Biochemist: The target is a bacterial phosphoesterase: MKIGILSDSHDHRENIRKAVDFFNTERVEQVIHAGDFVAPFVWDEFKKLKAPMVAVFGNNDGERMGLLNKFKSIYQAPLEREFGGKKFVILHEPHNLDSIIAGGLFDYVIYGHLHKIDVRRGKVTVINPGEVCGWFNGKNTVVTLETETNEVTVHEL

The starting minibinder is: SEEEEYRVSMEARDNLVKFMEKYKGNDDEEEVRREYRKEVKKAPRKLRRLMRYFYSEFYHNAKFQGGLDKVIKVFRDMVEHLKKALQ

Predicted starting complex, target first:
Amino acid sequence: MKIGILSDSHDHRENIRKAVDFFNTERVEQVIHAGDFVAPFVWDEFKKLKAPMVAVFGNNDGERMGLLNKFKSIYQAPLEREFGGKKFVILHEPHNLDSIIAGGLFDYVIYGHLHKIDVRRGKVTVINPGEVCGWFNGKNTVVTLETETNEVTVHEL
Amino acid sequence: SEEEEYRVSMEARDNLVKFMEKYKGNDDEEEVRREYRKEVKKAPRKLRRLMRYFYSEFYHNAKFQGGLDKVIKVFRDMVEHLKKALQ
Repeated sequence: MKIGILSDSHDHRENIRKAVDFFNTERVEQVIHAGDFVAPFVWDEFKKLKAPMVAVFGNNDGERMGLLNKFKSIYQAPLEREFGGKKFVILHEPHNLDSIIAGGLFDYVIYGHLHKIDVRRGKVTVINPGEVCGWFNGKNTVVTLETETNEVTVHEL
Repeated sequence: SEEEEYRVSMEARDNLVKFMEKYKGNDDEEEVRREYRKEVKKAPRKLRRLMRYFYSEFYHNAKFQGGLDKVIKVFRDMVEHLKKALQ
């Protein structure tokens, strides 16, 4: 299963549009957003995704009712899901990250918040896709994951 | 309306940035917080919730994202981006 992963888009409409276009071109089958959208109006860009998106709220997502009304599949972290026969846990803030990894209950741990790319392969694969917005680190990225091969690729937008 | 959501988000951030640029030399965080609460009360009611959210996240980000000056610049860039969308 080919999965698109992004985080920390922070109202950057142009970079969100680039991410959406990229995921559509790559024909990802599922999108995961690890939080920090921030305003509900970015739905205008995200609604152009061809694949379904599941998300968690980030620490900057203060318009929770507005976001929920637009996105519908946005939840309080931690969020556990199964995609392509693999077990995922989705965080925003990396609370208890080392303990979650050591527990070995998930195939993939996805998180955001730090705006830093983190890809660690192992029995548990850890993914922070970096930031879509590019404002904090000057580098805007997304990730694609193939669950059948465990191939994780970072894409600069 | 979607245009209203843009204006609310842009204005709440703009108010915070202007406040922080005015108070950036003040090391008394409790005084700055008290003065910001006054700014929130002066603002239109529709902005107040976002102004409070952005304030708390501003200092959170400053602690691990390179200090107050960097976060002021980032929020200013966010405001400029949103202003272009309204033009």

Structural biologist: All structures and binding effects here are computational predictions, with no experimental measurements behind them.

Biochemist: What happens with Y53->N + M78->Y in the binder?

Structural biologist: The pair is computed to be unfavorable. In the parent sequence, Y53 on helix 3 rests against target G62, and M78 on helix 4 against target H10, W135 and F136. The variant cannot be placed reliably, so its contacts offer no explanation.

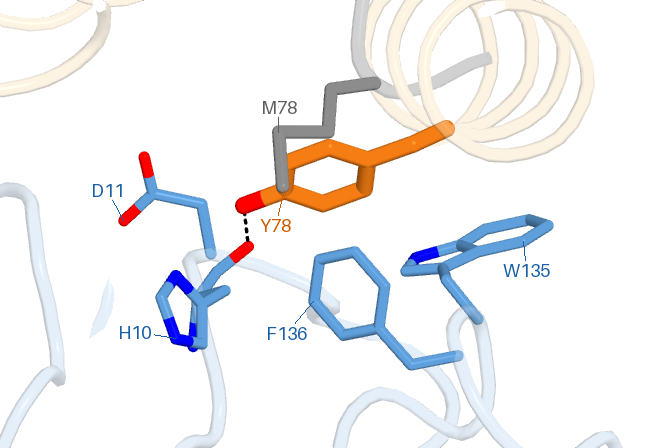
M78->Y near target H10, D11, W135 and F136, with the old side chain gray, the new one orange and target residues blue. Dashes in these pictures mark polar contacts in a single prediction; only those that persist from model to model count as bonds in the text.

Biochemist: How does D77->F fare?

Structural biologist: It is computed to be unfavorable. This helix 4 aspartate only grazes target W135. A phenyl ring might seem a natural partner for tryptophan, but the variant's placement is too uncertain to interpret.

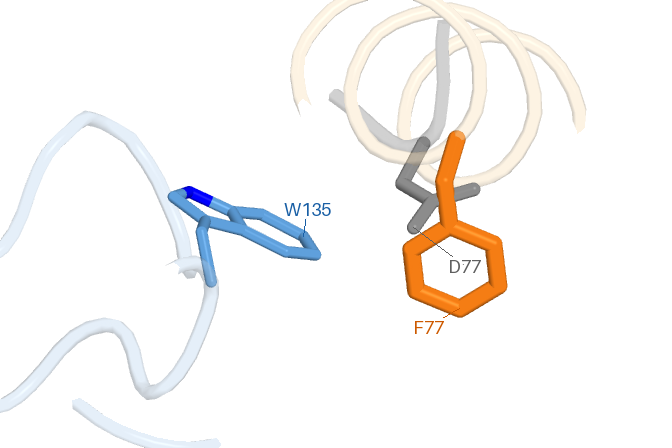
D77->F beside target W135.

Biochemist: What about Y36->F + H81->M?

Structural biologist: The computed effect is neutral, so the parent sequence stays. Binder position 36, on helix 2, makes no consistent target contact either way. On helix 4, H81 lies against target H12 and W135 and hydrogen-bonds to the target's R13 backbone. Methionine keeps W135 and reaches D11, but gives up H12 and that bond.

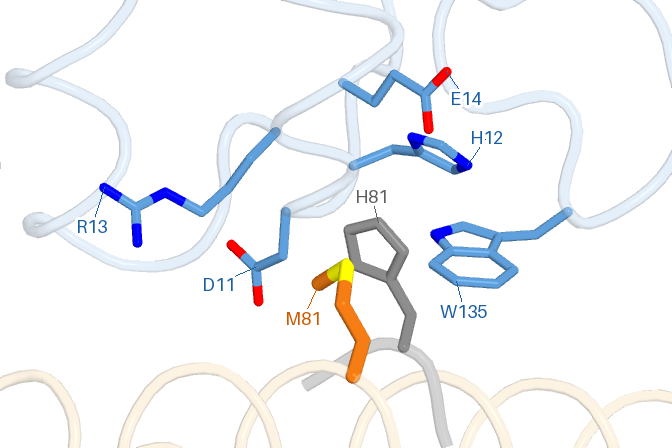
H81->M with target D11, H12, R13, E14 and W135.

Biochemist: And E2->T + H81->Y?

Structural biologist: Together they are computed to be strongly favorable, and both enter the parent sequence. On helix 1, E2 forms a salt bridge with target K70 but sits near the like-charged D44; threonine drops both interactions and just brushes target F41 and D44. Y81 keeps the histidine's contacts and adds target E14. Relieved repulsion and a larger ring could each help, though their shares cannot be separated.

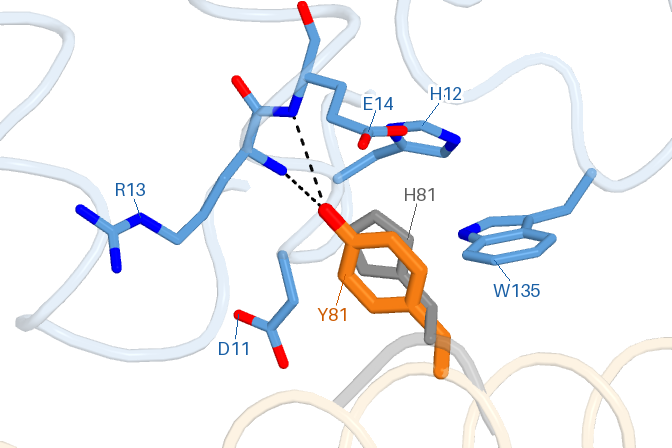
H81->Y with target D11, H12, R13, E14 and W135.

Biochemist: What does E57->M do?

Structural biologist: That change is computed to be strongly unfavorable. E57, on helix 3, hydrogen-bonds to target N59, N60 and H115, although it lies near the acidic D8 and D36. Methionine still touches the two asparagines but makes none of those bonds. I infer that the polar network is worth more than the repulsion costs.

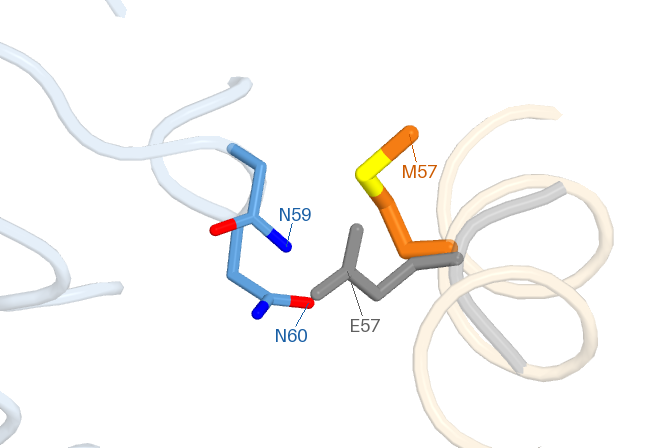
E57->M near target N59 and N60, with the old binder laid onto the new pose.

Biochemist: How about Y6->E + S9->H?

Structural biologist: This helix 1 pair comes out neutral in the predictions and is not kept. Glutamate turns the tyrosine's hydrogen bond with target R13 into a salt bridge and stays against target F41. Histidine trades the serine's bond to target D11 for one to E63, while meeting A39 and F41. Gains and losses may cancel.

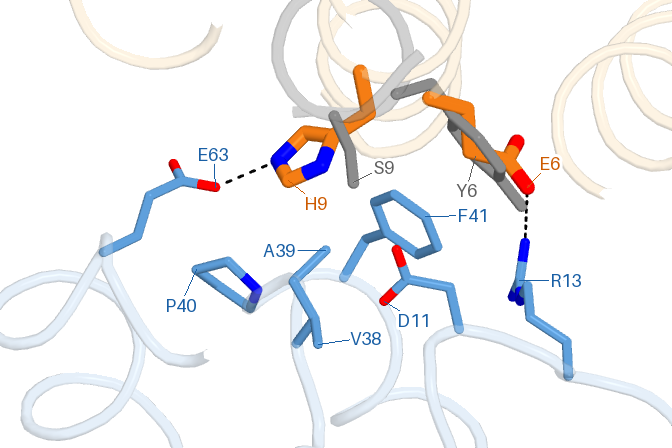
Y6->E + S9->H with target D11, R13, V38, A39, P40, F41 and E63.

Biochemist: What comes of E5->D + V8->T?

Structural biologist: The computed result is highly unfavorable. E5, on helix 1, lies along target P40 and F41 and hydrogen-bonds to the F41 backbone. Aspartate, one carbon shorter, keeps only the F41 contact, while position 8 skims target E63 either way. Lost reach is a plausible cause, but is not isolated.

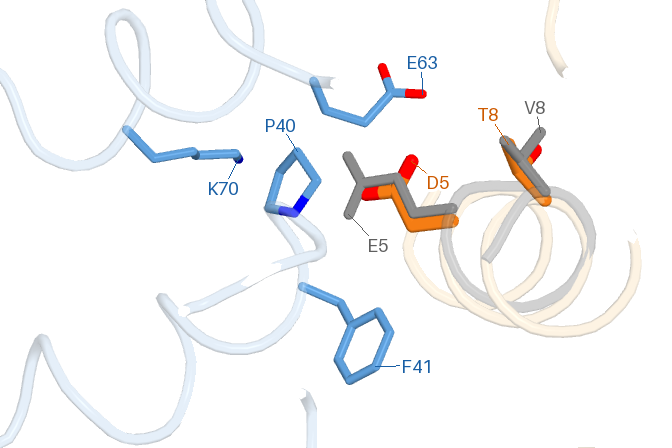
E5->D + V8->T with target P40, F41, E63 and K70.

Biochemist: And H60->N + Q65->N?

Structural biologist: They make no appreciable computed difference, and the parent sequence stands. Binder position 60, on helix 3, touches target H113 with either side chain. In the following loop, the shorter amide at 65 stays against target F136 but loses a hydrogen bond to the target's L114 backbone.

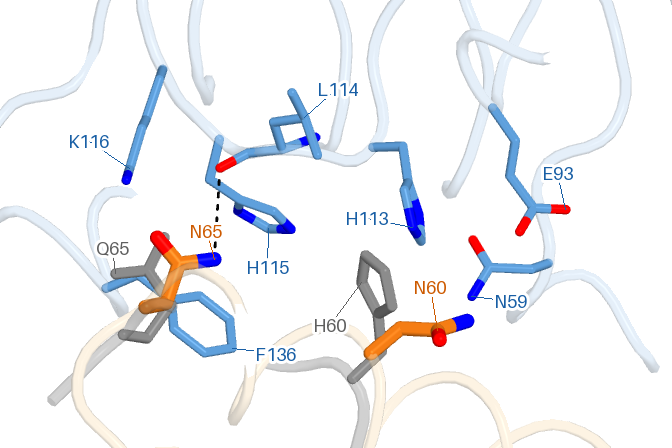
H60->N + Q65->N with target N59, E93, H113, L114, H115, K116 and F136.

Biochemist: Where does Y6->R + L50->I lead?

Structural biologist: To a variant computed to be very unfavorable. Arginine keeps the contact with target F41 but loses the bond to target R13, whose positive charge it now shares. On helix 3, L50 covers target G62 and E63, whereas isoleucine, branching closer to the backbone, meets only E63. Either change could be responsible.

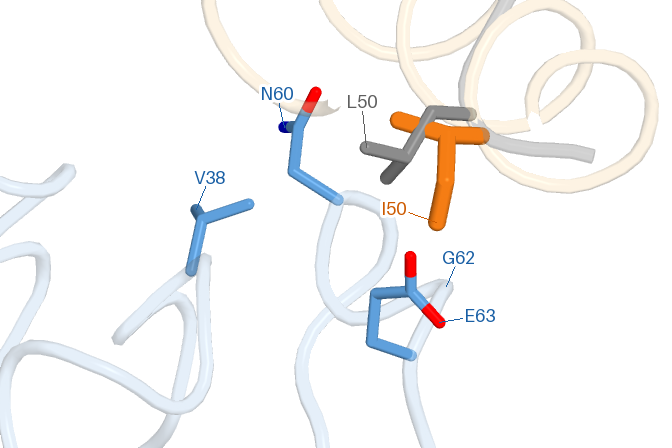
L50->I with target V38, N60, G62 and E63.

Biochemist: What about T2->N + R13->H?

Structural biologist: This combination is computed to be unfavorable. N2 gains hydrogen bonds to target D44 and K70. Further along helix 1, however, the binder's R13 gives up its salt bridge with target D11, and the shorter, mostly uncharged histidine only grazes target V38. That loss may outweigh the new bonds.

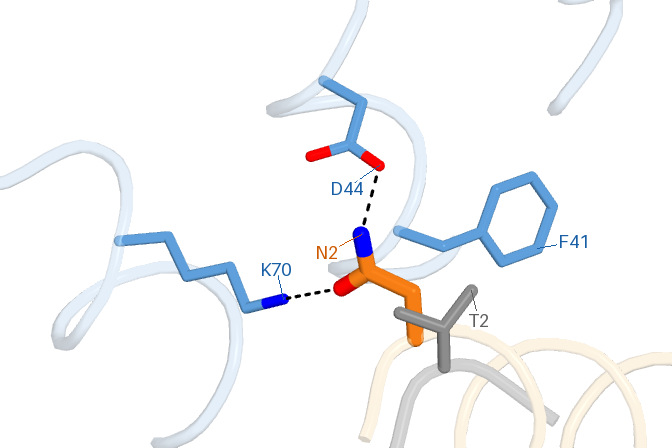
T2->N with target F41, D44 and K70.

Biochemist: How does E57->Q + N61->M turn out?

Structural biologist: Sharply unfavorable, by computation. Q57 still hydrogen-bonds to target N59, but no longer to N60 or H115. Binder position 61, also on helix 3, touches target F136 before and after. The second change clouds the comparison, but both replacements of E57 suggest that its carboxylate matters.

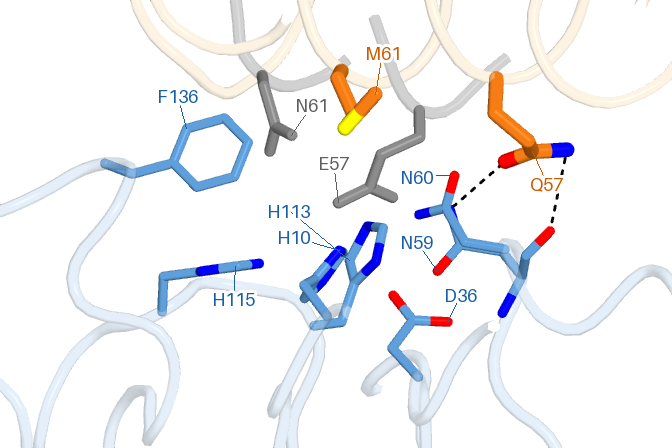
E57->Q + N61->M with target H10, D36, N59, N60, H113, H115 and F136.

Biochemist: And D77->N?

Structural biologist: Even alone, it is computed to be strongly unfavorable. Both aspartate, in the current parent sequence, and asparagine rest against target W135. Elsewhere, binder R49 loses target G62 and binder F54 loses target N60. The local contacts don't explain so large an effect, but neither replacement matches aspartate.

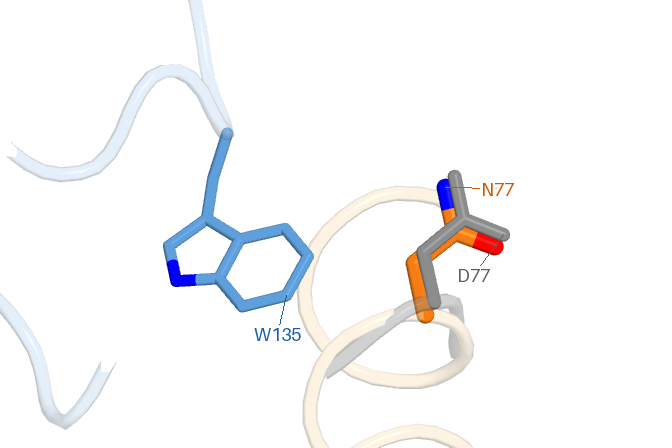
D77->N beside target W135.

Biochemist: What is the effect of N61->E + M78->Q?

Structural biologist: The two are computed to be unfavorable. E61 leaves target F136 and hydrogen-bonds to N59 and N60, but brings another negative charge near target D36. Q78 retains target W135 while losing H10 and F136. Methionine's flexible, nonpolar chain may suit that aromatic patch better, although both its replacements come with a second change.

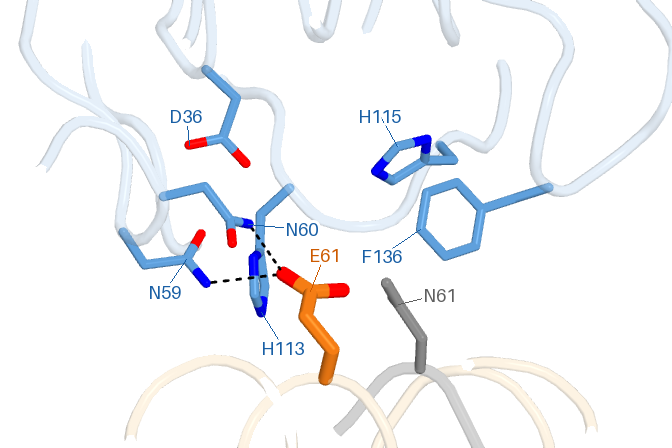
N61->E with target D36, N59, N60, H113, H115 and F136.

Biochemist: What about Y6->E + F54->Y?

Structural biologist: Unfavorable is the computed outcome. E6 again forms a salt bridge with target R13 and touches F41. On helix 3, F54 sits against target V38 and N60, while tyrosine holds no lasting contact. Its hydroxyl may fit poorly, though Y6->E could also carry a cost that its earlier partner masks.

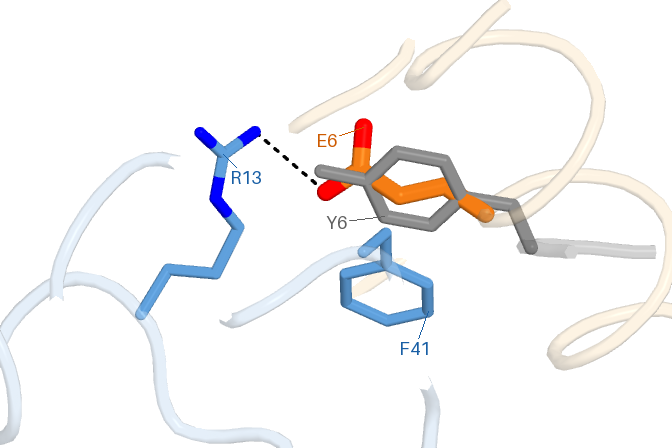
Y6->E with target R13 and F41.

Biochemist: And Q65->N + L82->S?

Structural biologist: This pair is computed to be favorable and joins the parent sequence. N65 stays against target F136 and moves the hydrogen bond from the backbone of target L114 to that of H113. On helix 4, serine abandons the leucine's contact with target F41. The pose shifts: binder T2 now bonds to target D44, and binder E3 pairs with target R13. Since Q65->N also appears in a neutral round, the benefit may come from this overall resettling.

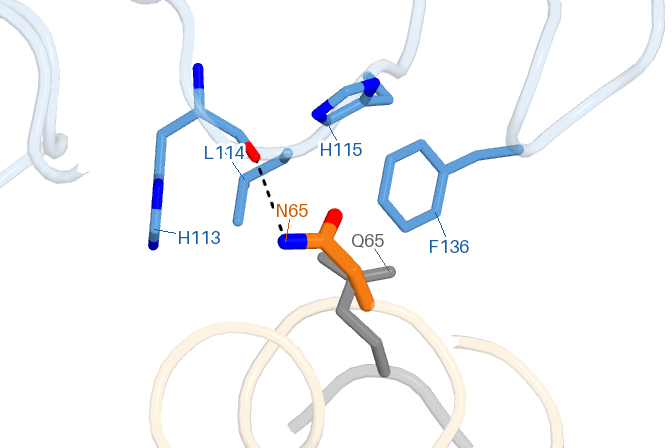
Q65->N with target H113, L114, H115 and F136, the old binder laid onto the new pose.

Biochemist: What does S9->H do by itself?

Structural biologist: It is computed to be favorable and is carried forward. In this parent sequence, serine makes only glancing contact with target D11 and F41. Histidine fits against target A39, F41 and E63 and hydrogen-bonds to E63, so its ring probably fills space that serine leaves open. The earlier neutral result involves both Y6->E and a different parent sequence.

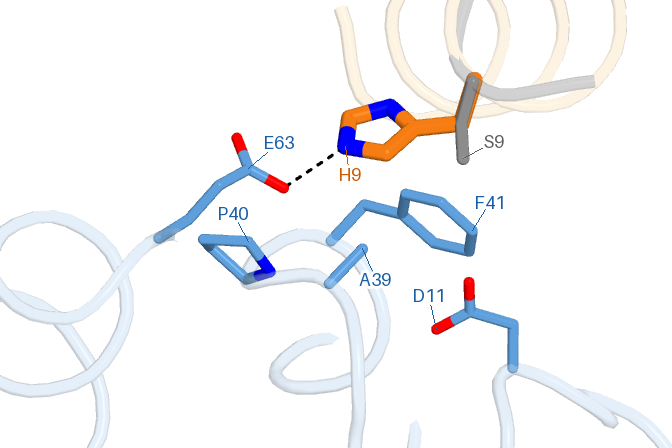
S9->H with target D11, A39, P40, F41 and E63.

Biochemist: Which design is best overall?

Structural biologist: The one carrying E2->T + S9->H + Q65->N + H81->Y + L82->S. It is computed to be far more favorable than the start, with a confidently predicted interface.

Its sequence is: STEEEYRVHMEARDNLVKFMEKYKGNDDEEEVRREYRKEVKKAPRKLRRLMRYFYSEFYHNAKFNGGLDKVIKVFRDMVEYSKKALQ

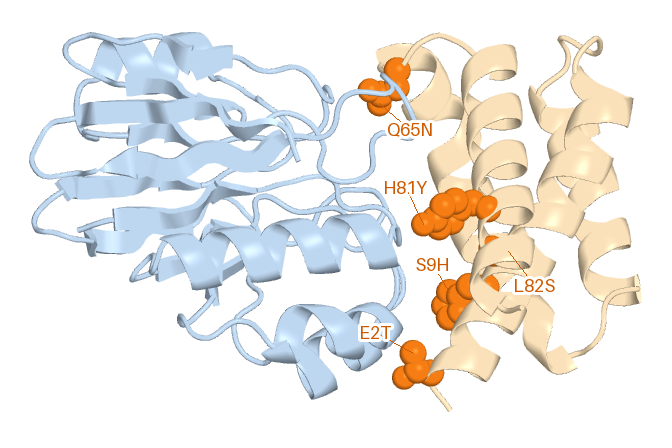
The whole final complex, with the target pale blue, the binder pale orange and side chains that differ from the start as orange spheres.

Biochemist: So what does this target want from a binder?

Structural biologist: On helix 1, the predictions favor a small, uncharged residue at 2 beside target D44, a long glutamate at 5 and tyrosine at 6 against target F41, histidine at 9 reaching target E63, and arginine at 13 for target D11. On helix 3, they favor L50 and Y53 over target G62 and E63, phenylalanine at 54, and glutamate at 57 bonding into the target's N59 loop. Binder N65, V74, M78 and an aromatic Y81 cover the surface around target W135 and F136.

The clearest things to avoid, each shown by a lone change, are removing the carboxylate at binder position 57 or 77. Paired changes also argue, less firmly, against shortening binder E5, putting a positive charge at 6, losing the arginine at 13 or replacing M78.